# Refining a nanobody against a bacterial HIT domain protein

The surface this nanobody covers on its target, a bacterial HIT domain-containing protein, has two neighbouring parts. One is a short strand with the loop leading into it, and the other is the end of a helix. Both mix hydrophobic side chains with charged ones.

Target sequence: MTCIFCQILARELPGEILYEDEDLGVIRDVNPEAPVHLLIIPKRHFDSMNSLDEKTAQIAAKMFLAAKKMAEAHGIQSGYKVLINNGMGAGQQVRHLHMHLMGGWERRQGRR

Starting nanobody: EVQLVESGGGLVQAGGSLRLSCVASGINSSLSVVAWYRQPPGNERDWVATIGIRSTAFADSVKGRFTVSRDNAKNTLYLQMNSLEPEDTATYYCWDVFKDIWGQGTLVTVSS

The two are predicted to dock like this:
């Protein structure tokens, strides 16, 4: 049990936990690649999307809805990206399924 | 049923401070992720700040001037607004993001 995301969500390691329910947690990326960069992480450990099946795929719908809500909660609903790096060959660095939510590259003109 | 009530608004001179409260009431009214939005007169609502379990975020226009905190024993969130400017004049709303519940708002008027 050496998964860093499992340990962060269990409060065994520090992390900027933004949201948590019975299915997933949302944390802030410590090395952001965008002005808003969040990670949406199932609490159940899946190594990657390759570990999902028809019984567990429902987590993906919950992850998308959490991304939508978190985008609104950070004022980036007009433009954001979601992506999953699936496997080491695609740049997955932590072997726990997680979705990147990124946005905020443009300032909201006239709303400041 | 959960209700949110904002308070603490009023008239303040530029450079002044106000503390807004967002109080949750009702059965199972604990707060998790709350966003502060504001609506300037005649304009759309703008995101101000978000407070999560162990994370906060602020719009660029208020960074360094506004802070957020919570008192879980009172089911209350606070928005501390310092160095207020006339451009901060708006009705301020709190929003429980995952319950999708908005308060009715509290008016802040900053005079020059």

All structures and outcomes here are computed rather than measured, so read every binding effect as a prediction. Numbering is sequential along each chain, with no antibody scheme applied.

The binder's CDR2 lies along target residues E16 to E20, while its CDR3 and framework cover the helix around K69 to H74. Each candidate is built on the current lead, initially the starting nanobody, and compared with it. Replacements are always in the binder.

## I53→P and R54→M

In CDR2, I53 packs on target I17 through E20 and shares a backbone hydrogen bond with L18. R54 pairs with the backbone of target I17, near the like-charged R11. This candidate is predicted to be a step back from the current lead.

P53 touches only target L18, M54 only I17, and both backbone bonds disappear. Proline lacks an amide hydrogen and may disrupt the pairing, though the two replacements cannot be separated.

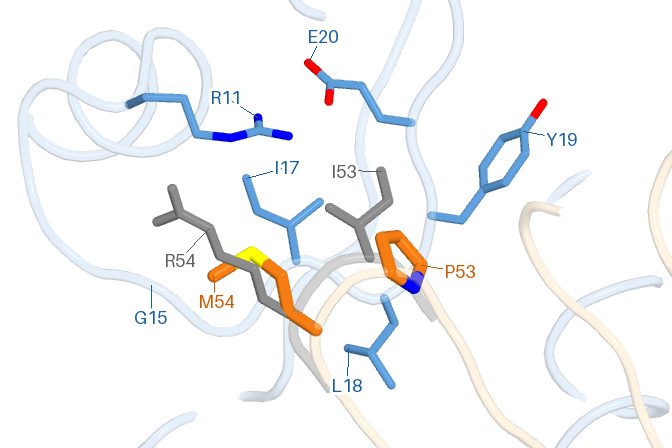
I53→P and R54→M near target R11 and I17 to E20, with old side chains gray, new ones orange and target residues blue. Each close-up shows one of several predicted models, with close polar atoms joined by dashes; the text goes by what most predictions agree on, which may be fewer bonds.

## T56→Q and V97→K

T56 in CDR2 grazes target R28. V97 in CDR3 packs on target K69 and A73, and its backbone hydrogen-bonds to K69. The predicted affinity conferred by this pair trails the lead's by a wide margin.

No reliable pose emerges. A lysine beside target K69 could bring repulsion and crowding, but Q56 may also contribute.

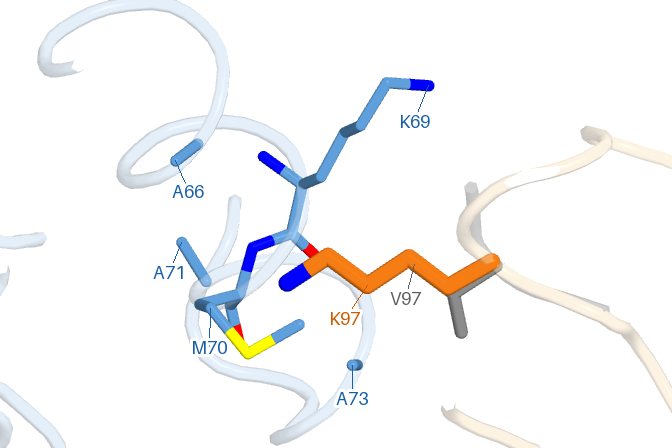
V97→K, overlaid on the earlier pose, near target K69, M70 and A73.

## F98→R

F98 in CDR3 rests on target Y19, A66, K69 and M70. The variant's affinity is estimated to be lower than the lead's.

R98 keeps only target Y19, and small contact gains elsewhere do not compensate. This largely hydrophobic patch, bordered by a lysine, probably suits a ring better than a positive charge.

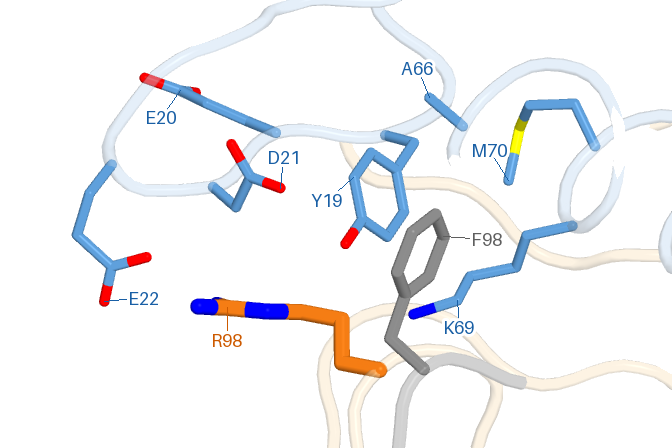
F98→R near target Y19, A66, K69 and M70.

## V97→L

Here V97, which lies against target K69 and A73, is replaced alone. Its modelled affinity appears far lower than the lead's.

The complex has no dependable pose. Leucine is hydrophobic too, but longer, suggesting little spare room against the helix.

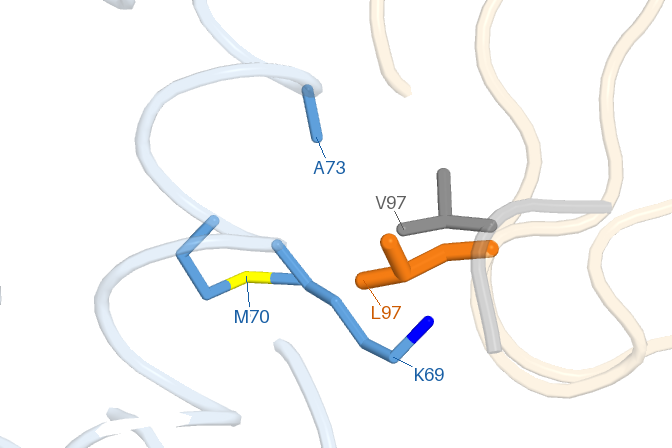
V97→L, overlaid on the earlier pose, near target K69, M70 and A73.

## V97→I and F98→S

Together, V97 and F98 cover target Y19, A66, K69, M70 and A73. The prediction for this candidate is a large regression from the lead.

No convincing pose is found. Isoleucine adds bulk while serine gives up the ring's packing, and either could be responsible.

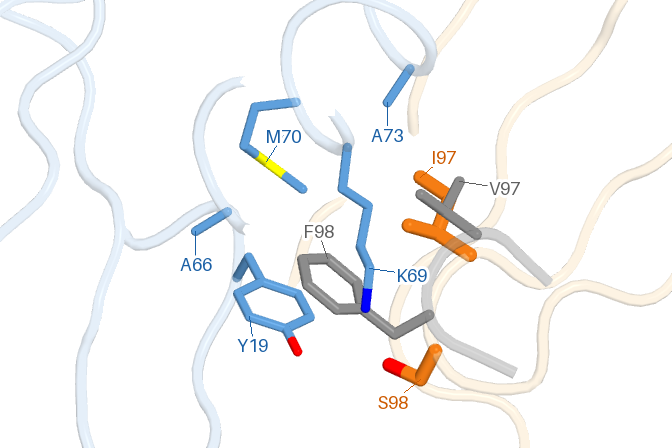
V97→I and F98→S near target Y19, K69, M70 and A73.

## G52→P

G52 in CDR2 only brushes target I17 and L18. The affinity computed with proline falls far short of the lead's.

The pose becomes uncertain. Proline restricts a backbone that glycine leaves flexible, which may prevent the next residues from aligning with the target strand.

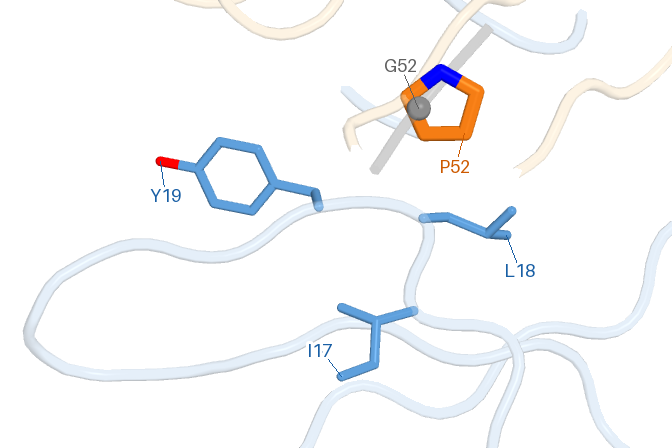
G52→P beside target I17, L18 and Y19.

## V33→L and R54→Q

V33 in CDR1 packs on target Y19 and M70, while R54 holds its positive charge near target R11. This variant's affinity is estimated to exceed the lead's, and both replacements carry forward.

L33 keeps the same partners. Q54 retains the backbone pairing with target I17, adds another hydrogen bond to that backbone, and packs on E16 and I17. Relieved repulsion and fuller packing are both plausible, but neither replacement is tested alone.

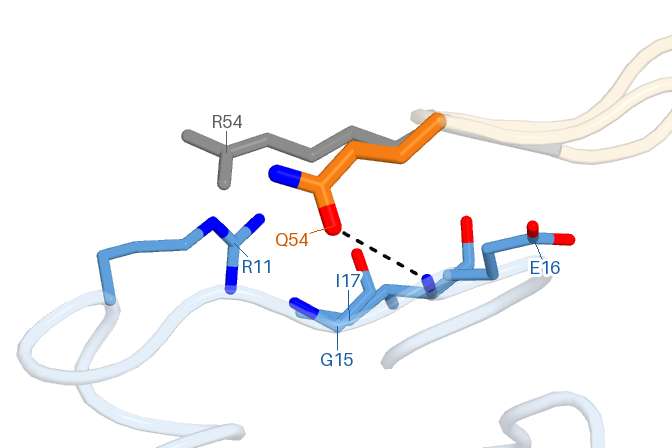
R54→Q near target R11, E16 and I17.

## I53→Q

In the new lead, I53 packs on target I17, Y19 and E20. With glutamine, predicted affinity looks much lower.

Q53 preserves the backbone bond to target L18 but loses the packing. Backbone pairing apparently needs support from a hydrophobic side chain.

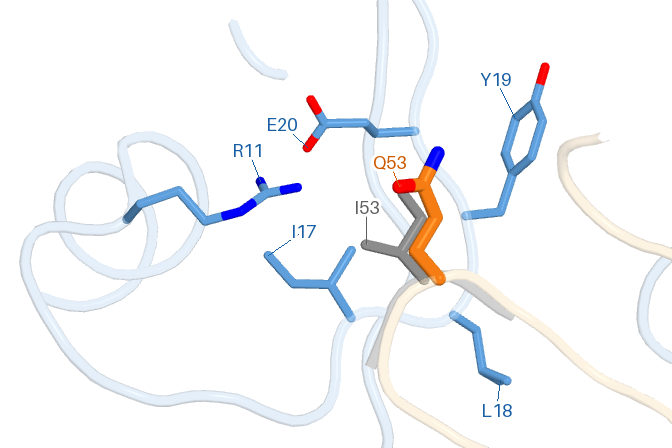
I53→Q along target I17 to E20.

## S55→F

S55 in CDR2 hydrogen-bonds to target E16 and R28 and packs on E16 and L18. The model places this candidate well behind the lead.

F55 packs on all three but makes neither hydrogen bond, and the binder's Y37 loses its bond to target Q77. That distant loss suggests the bulky ring shifts the binder.

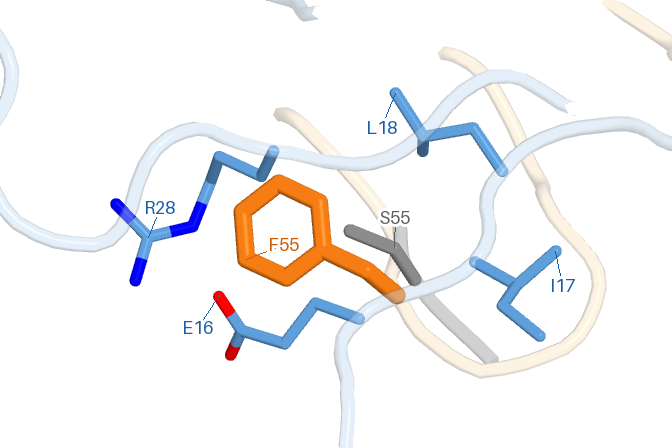
S55→F near target E16, L18 and R28.

## S55→A

This replacement removes the serine hydroxyl that bonds to target E16 and R28. The predicted affinity conferred by alanine surpasses the lead's, so A55 is kept.

A55 still packs on target E16 and L18, without those hydrogen bonds. The contacts alone do not explain the gain. Perhaps small size matters most, and the bonds did not repay the cost of taking the hydroxyl out of water.

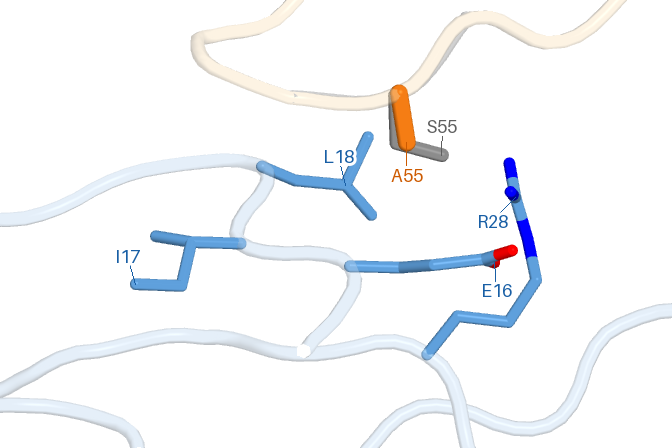
S55→A near target E16, L18 and R28.

## T50→Y and T56→A

T50 in CDR2 packs on target A73 and hydrogen-bonds to its backbone. In the current lead, T56 bonds through its own backbone to target R28. The variant's affinity is estimated to be far below the lead's.

No trustworthy pose results. Tyrosine may be too large for the end of the helix, although an effect of A56 cannot be excluded.

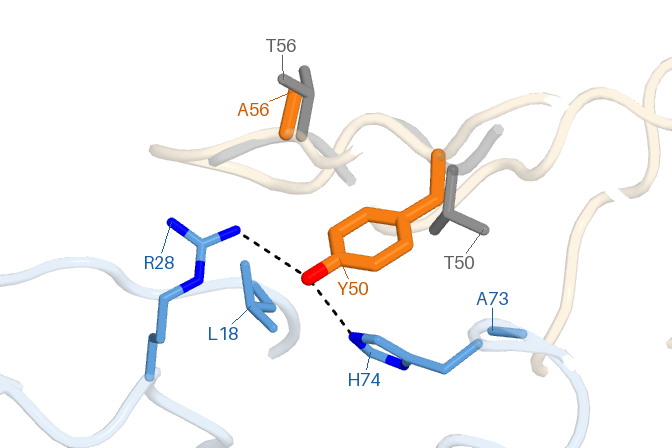
T50→Y and T56→A near target R28, A73 and H74.

## T50→W and T56→Q

The same threonines, bonded to target A73 and R28 respectively, now both grow. Computed affinity again seems much lower than the lead's.

The binder's placement is uncertain here too. Crowding by tryptophan is a reasonable guess, but this pair does not isolate it.

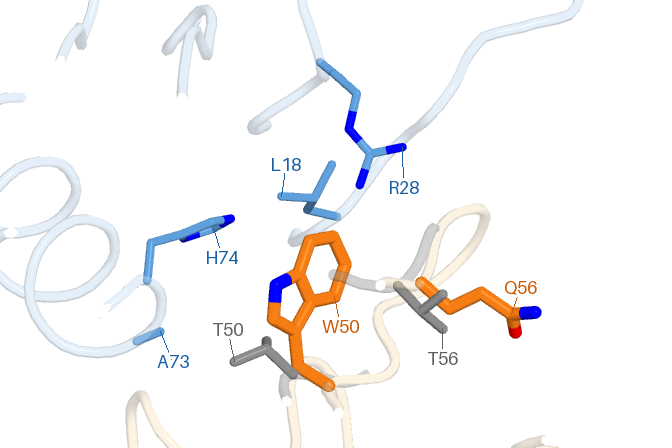
T50→W and T56→Q near target R28, A73 and H74.

## L31→K

L31 in CDR1 has no consistent contact with the target. This candidate is a predicted improvement and becomes the current lead.

K31 only skims target Y19 and E20, too little to explain the gain securely. A positive charge near the acidic E20 may help at a distance.

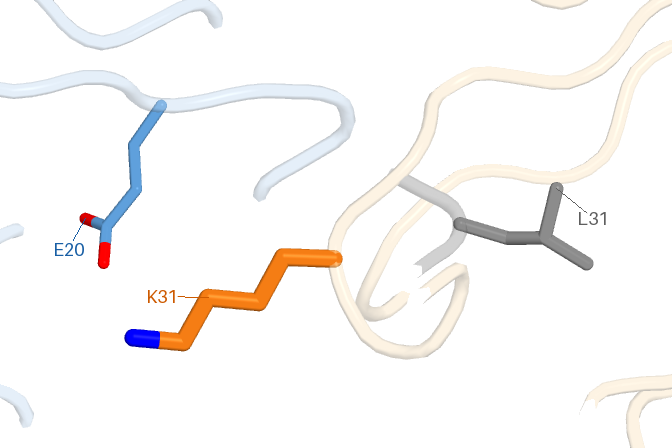
L31→K near target E20, with the old binder overlaid on the new pose.

## I53→T

I53 now pairs with the backbones of target I17 and L18 and packs on I17 and Y19. The affinity predicted with threonine trails the lead's.

Only the bond to target L18 survives. Threonine branches like isoleucine but is probably too short and polar to reproduce its packing.

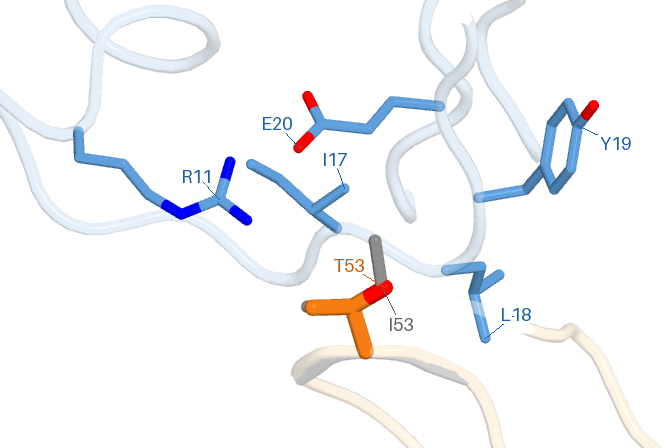
I53→T along target I17 to E20.

## I53→L

The isoleucine resting on target I17 and Y19 is exchanged for its isomer. Affinity is estimated to be close to the lead's, and I53 stays.

L53 packs on target I17, L18 and Y19 and keeps the L18 backbone bond, though the I17 bond and the binder's A55 contact with target E16 lapse. A similarly sized aliphatic side chain seems to serve about equally well.

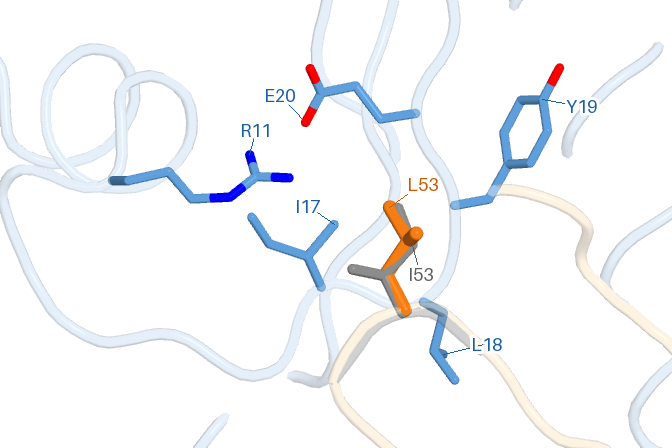
I53→L along target I17 to E20.

## T50→P

T50, with its packing and hydrogen bond at target A73, is replaced alone. Modelled affinity appears far lower than the lead's.

No pose is well supported. Proline removes the hydroxyl and may distort the binder's own strand, so the loss need not reflect the missing bond alone.

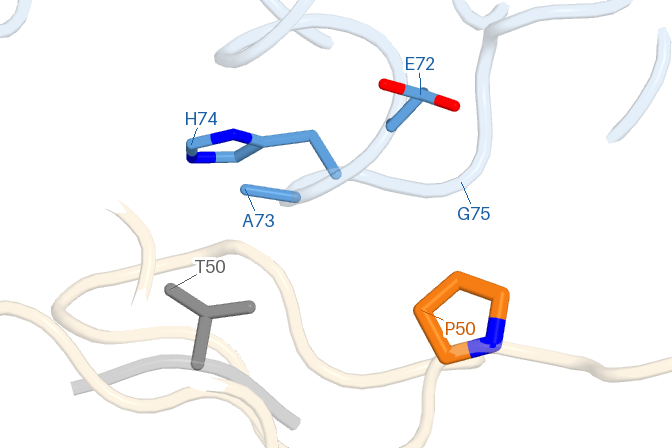
T50→P, overlaid on the earlier pose, near target E72 to G75.

## I53→Y and A57→F

I53 packs on target I17 and Y19, while A57 in CDR2 lightly touches target R28 and H74. The prediction is a steep decline from the lead.

F57 gains packing on target L18, R28, L38 and H74, but Y53 keeps only the L18 backbone bond. Either ring might displace the loop, and new contacts need not mean a better fit.

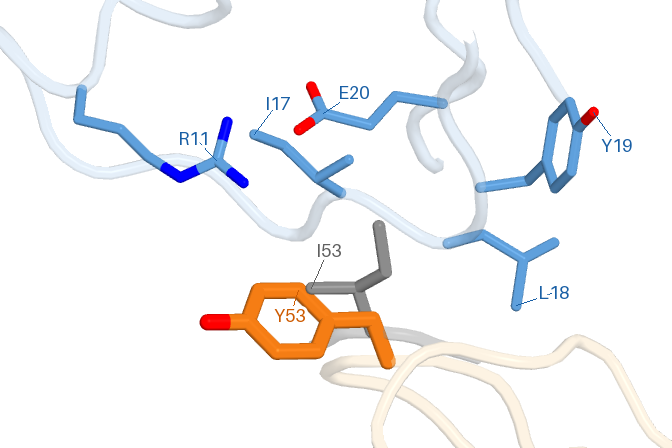
I53→Y along target I17 to E20.

## F98→W

F98 covers the patch formed by target Y19, A66, K69 and M70. The computed affinity with tryptophan roughly equals the lead's, so F98 remains.

W98 keeps all those partners and adds a hydrogen bond to target Y19. The shared aromatic packing seems to matter more than the extra bond.

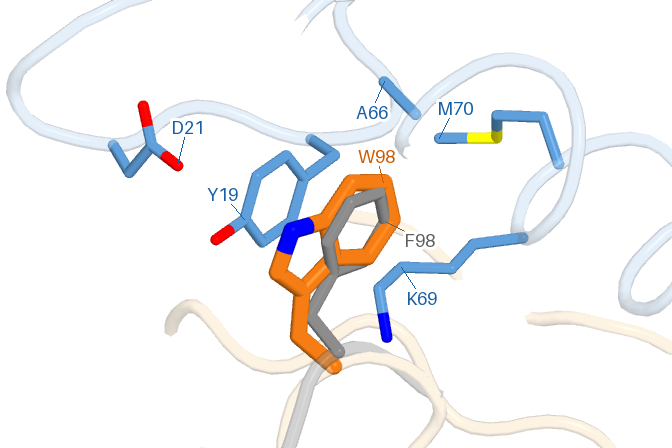
F98→W near target Y19, A66, K69 and M70.

## K31→R

K31 sits at the rim, just reaching target Y19 and E20. The variant's affinity is estimated to be about the same as the lead's, which keeps K31.

R31 forms a salt bridge with target E20 but also approaches target R11. Attraction and repulsion may cancel.

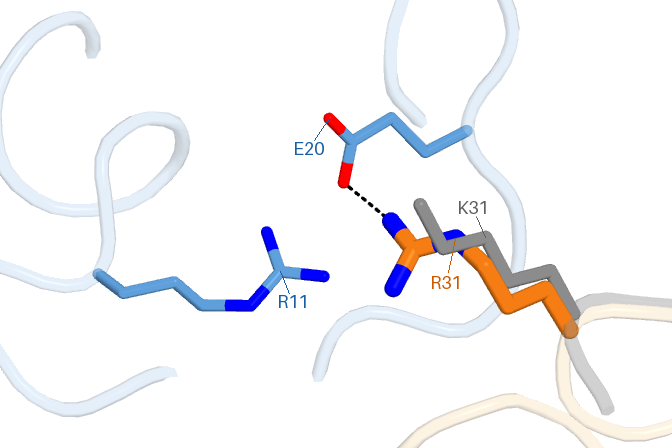
K31→R near target R11 and E20.

## The resulting design

The best design overall carries L31→K, V33→L, R54→Q and S55→A. It is predicted to bind far better than the starting nanobody, with a confidently modelled interface.

Final sequence: EVQLVESGGGLVQAGGSLRLSCVASGINSSKSLVAWYRQPPGNERDWVATIGIQATAFADSVKGRFTVSRDNAKNTLYLQMNSLEPEDTATYYCWDVFKDIWGQGTLVTVSS

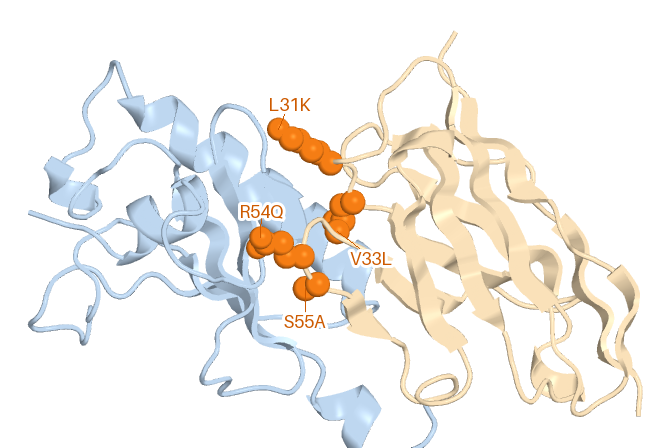
The final complex, with the target pale blue, the binder pale orange and the changed side chains as orange spheres.

## What this target wants from a binder

Along the target strand, the predictions favor backbone pairing with I17 and L18, supported by isoleucine or leucine at binder position 53. They also favor keeping glycine at 52 and a small residue at 55, where alanine does best. Glutamine at 54 and leucine at 33 are favored as a pair, as is lysine or arginine at 31, near target E20.

At the target helix, the predictions favor an aromatic residue at binder position 98, valine at 97 and threonine at 50. The binder's Y37, W47 and W95 also contact target E72 to G75, but their alternatives are untested.

The changes to avoid, on these predictions, are proline at binder positions 50 or 52, polar residues at 53, a bulky ring at 55, a larger side chain at 97 and arginine at 98. Rings at 50, 53 and 57 are suspect, though tried only in combinations. Throughout, a close fit appears to count for more than an added hydrogen bond or salt bridge.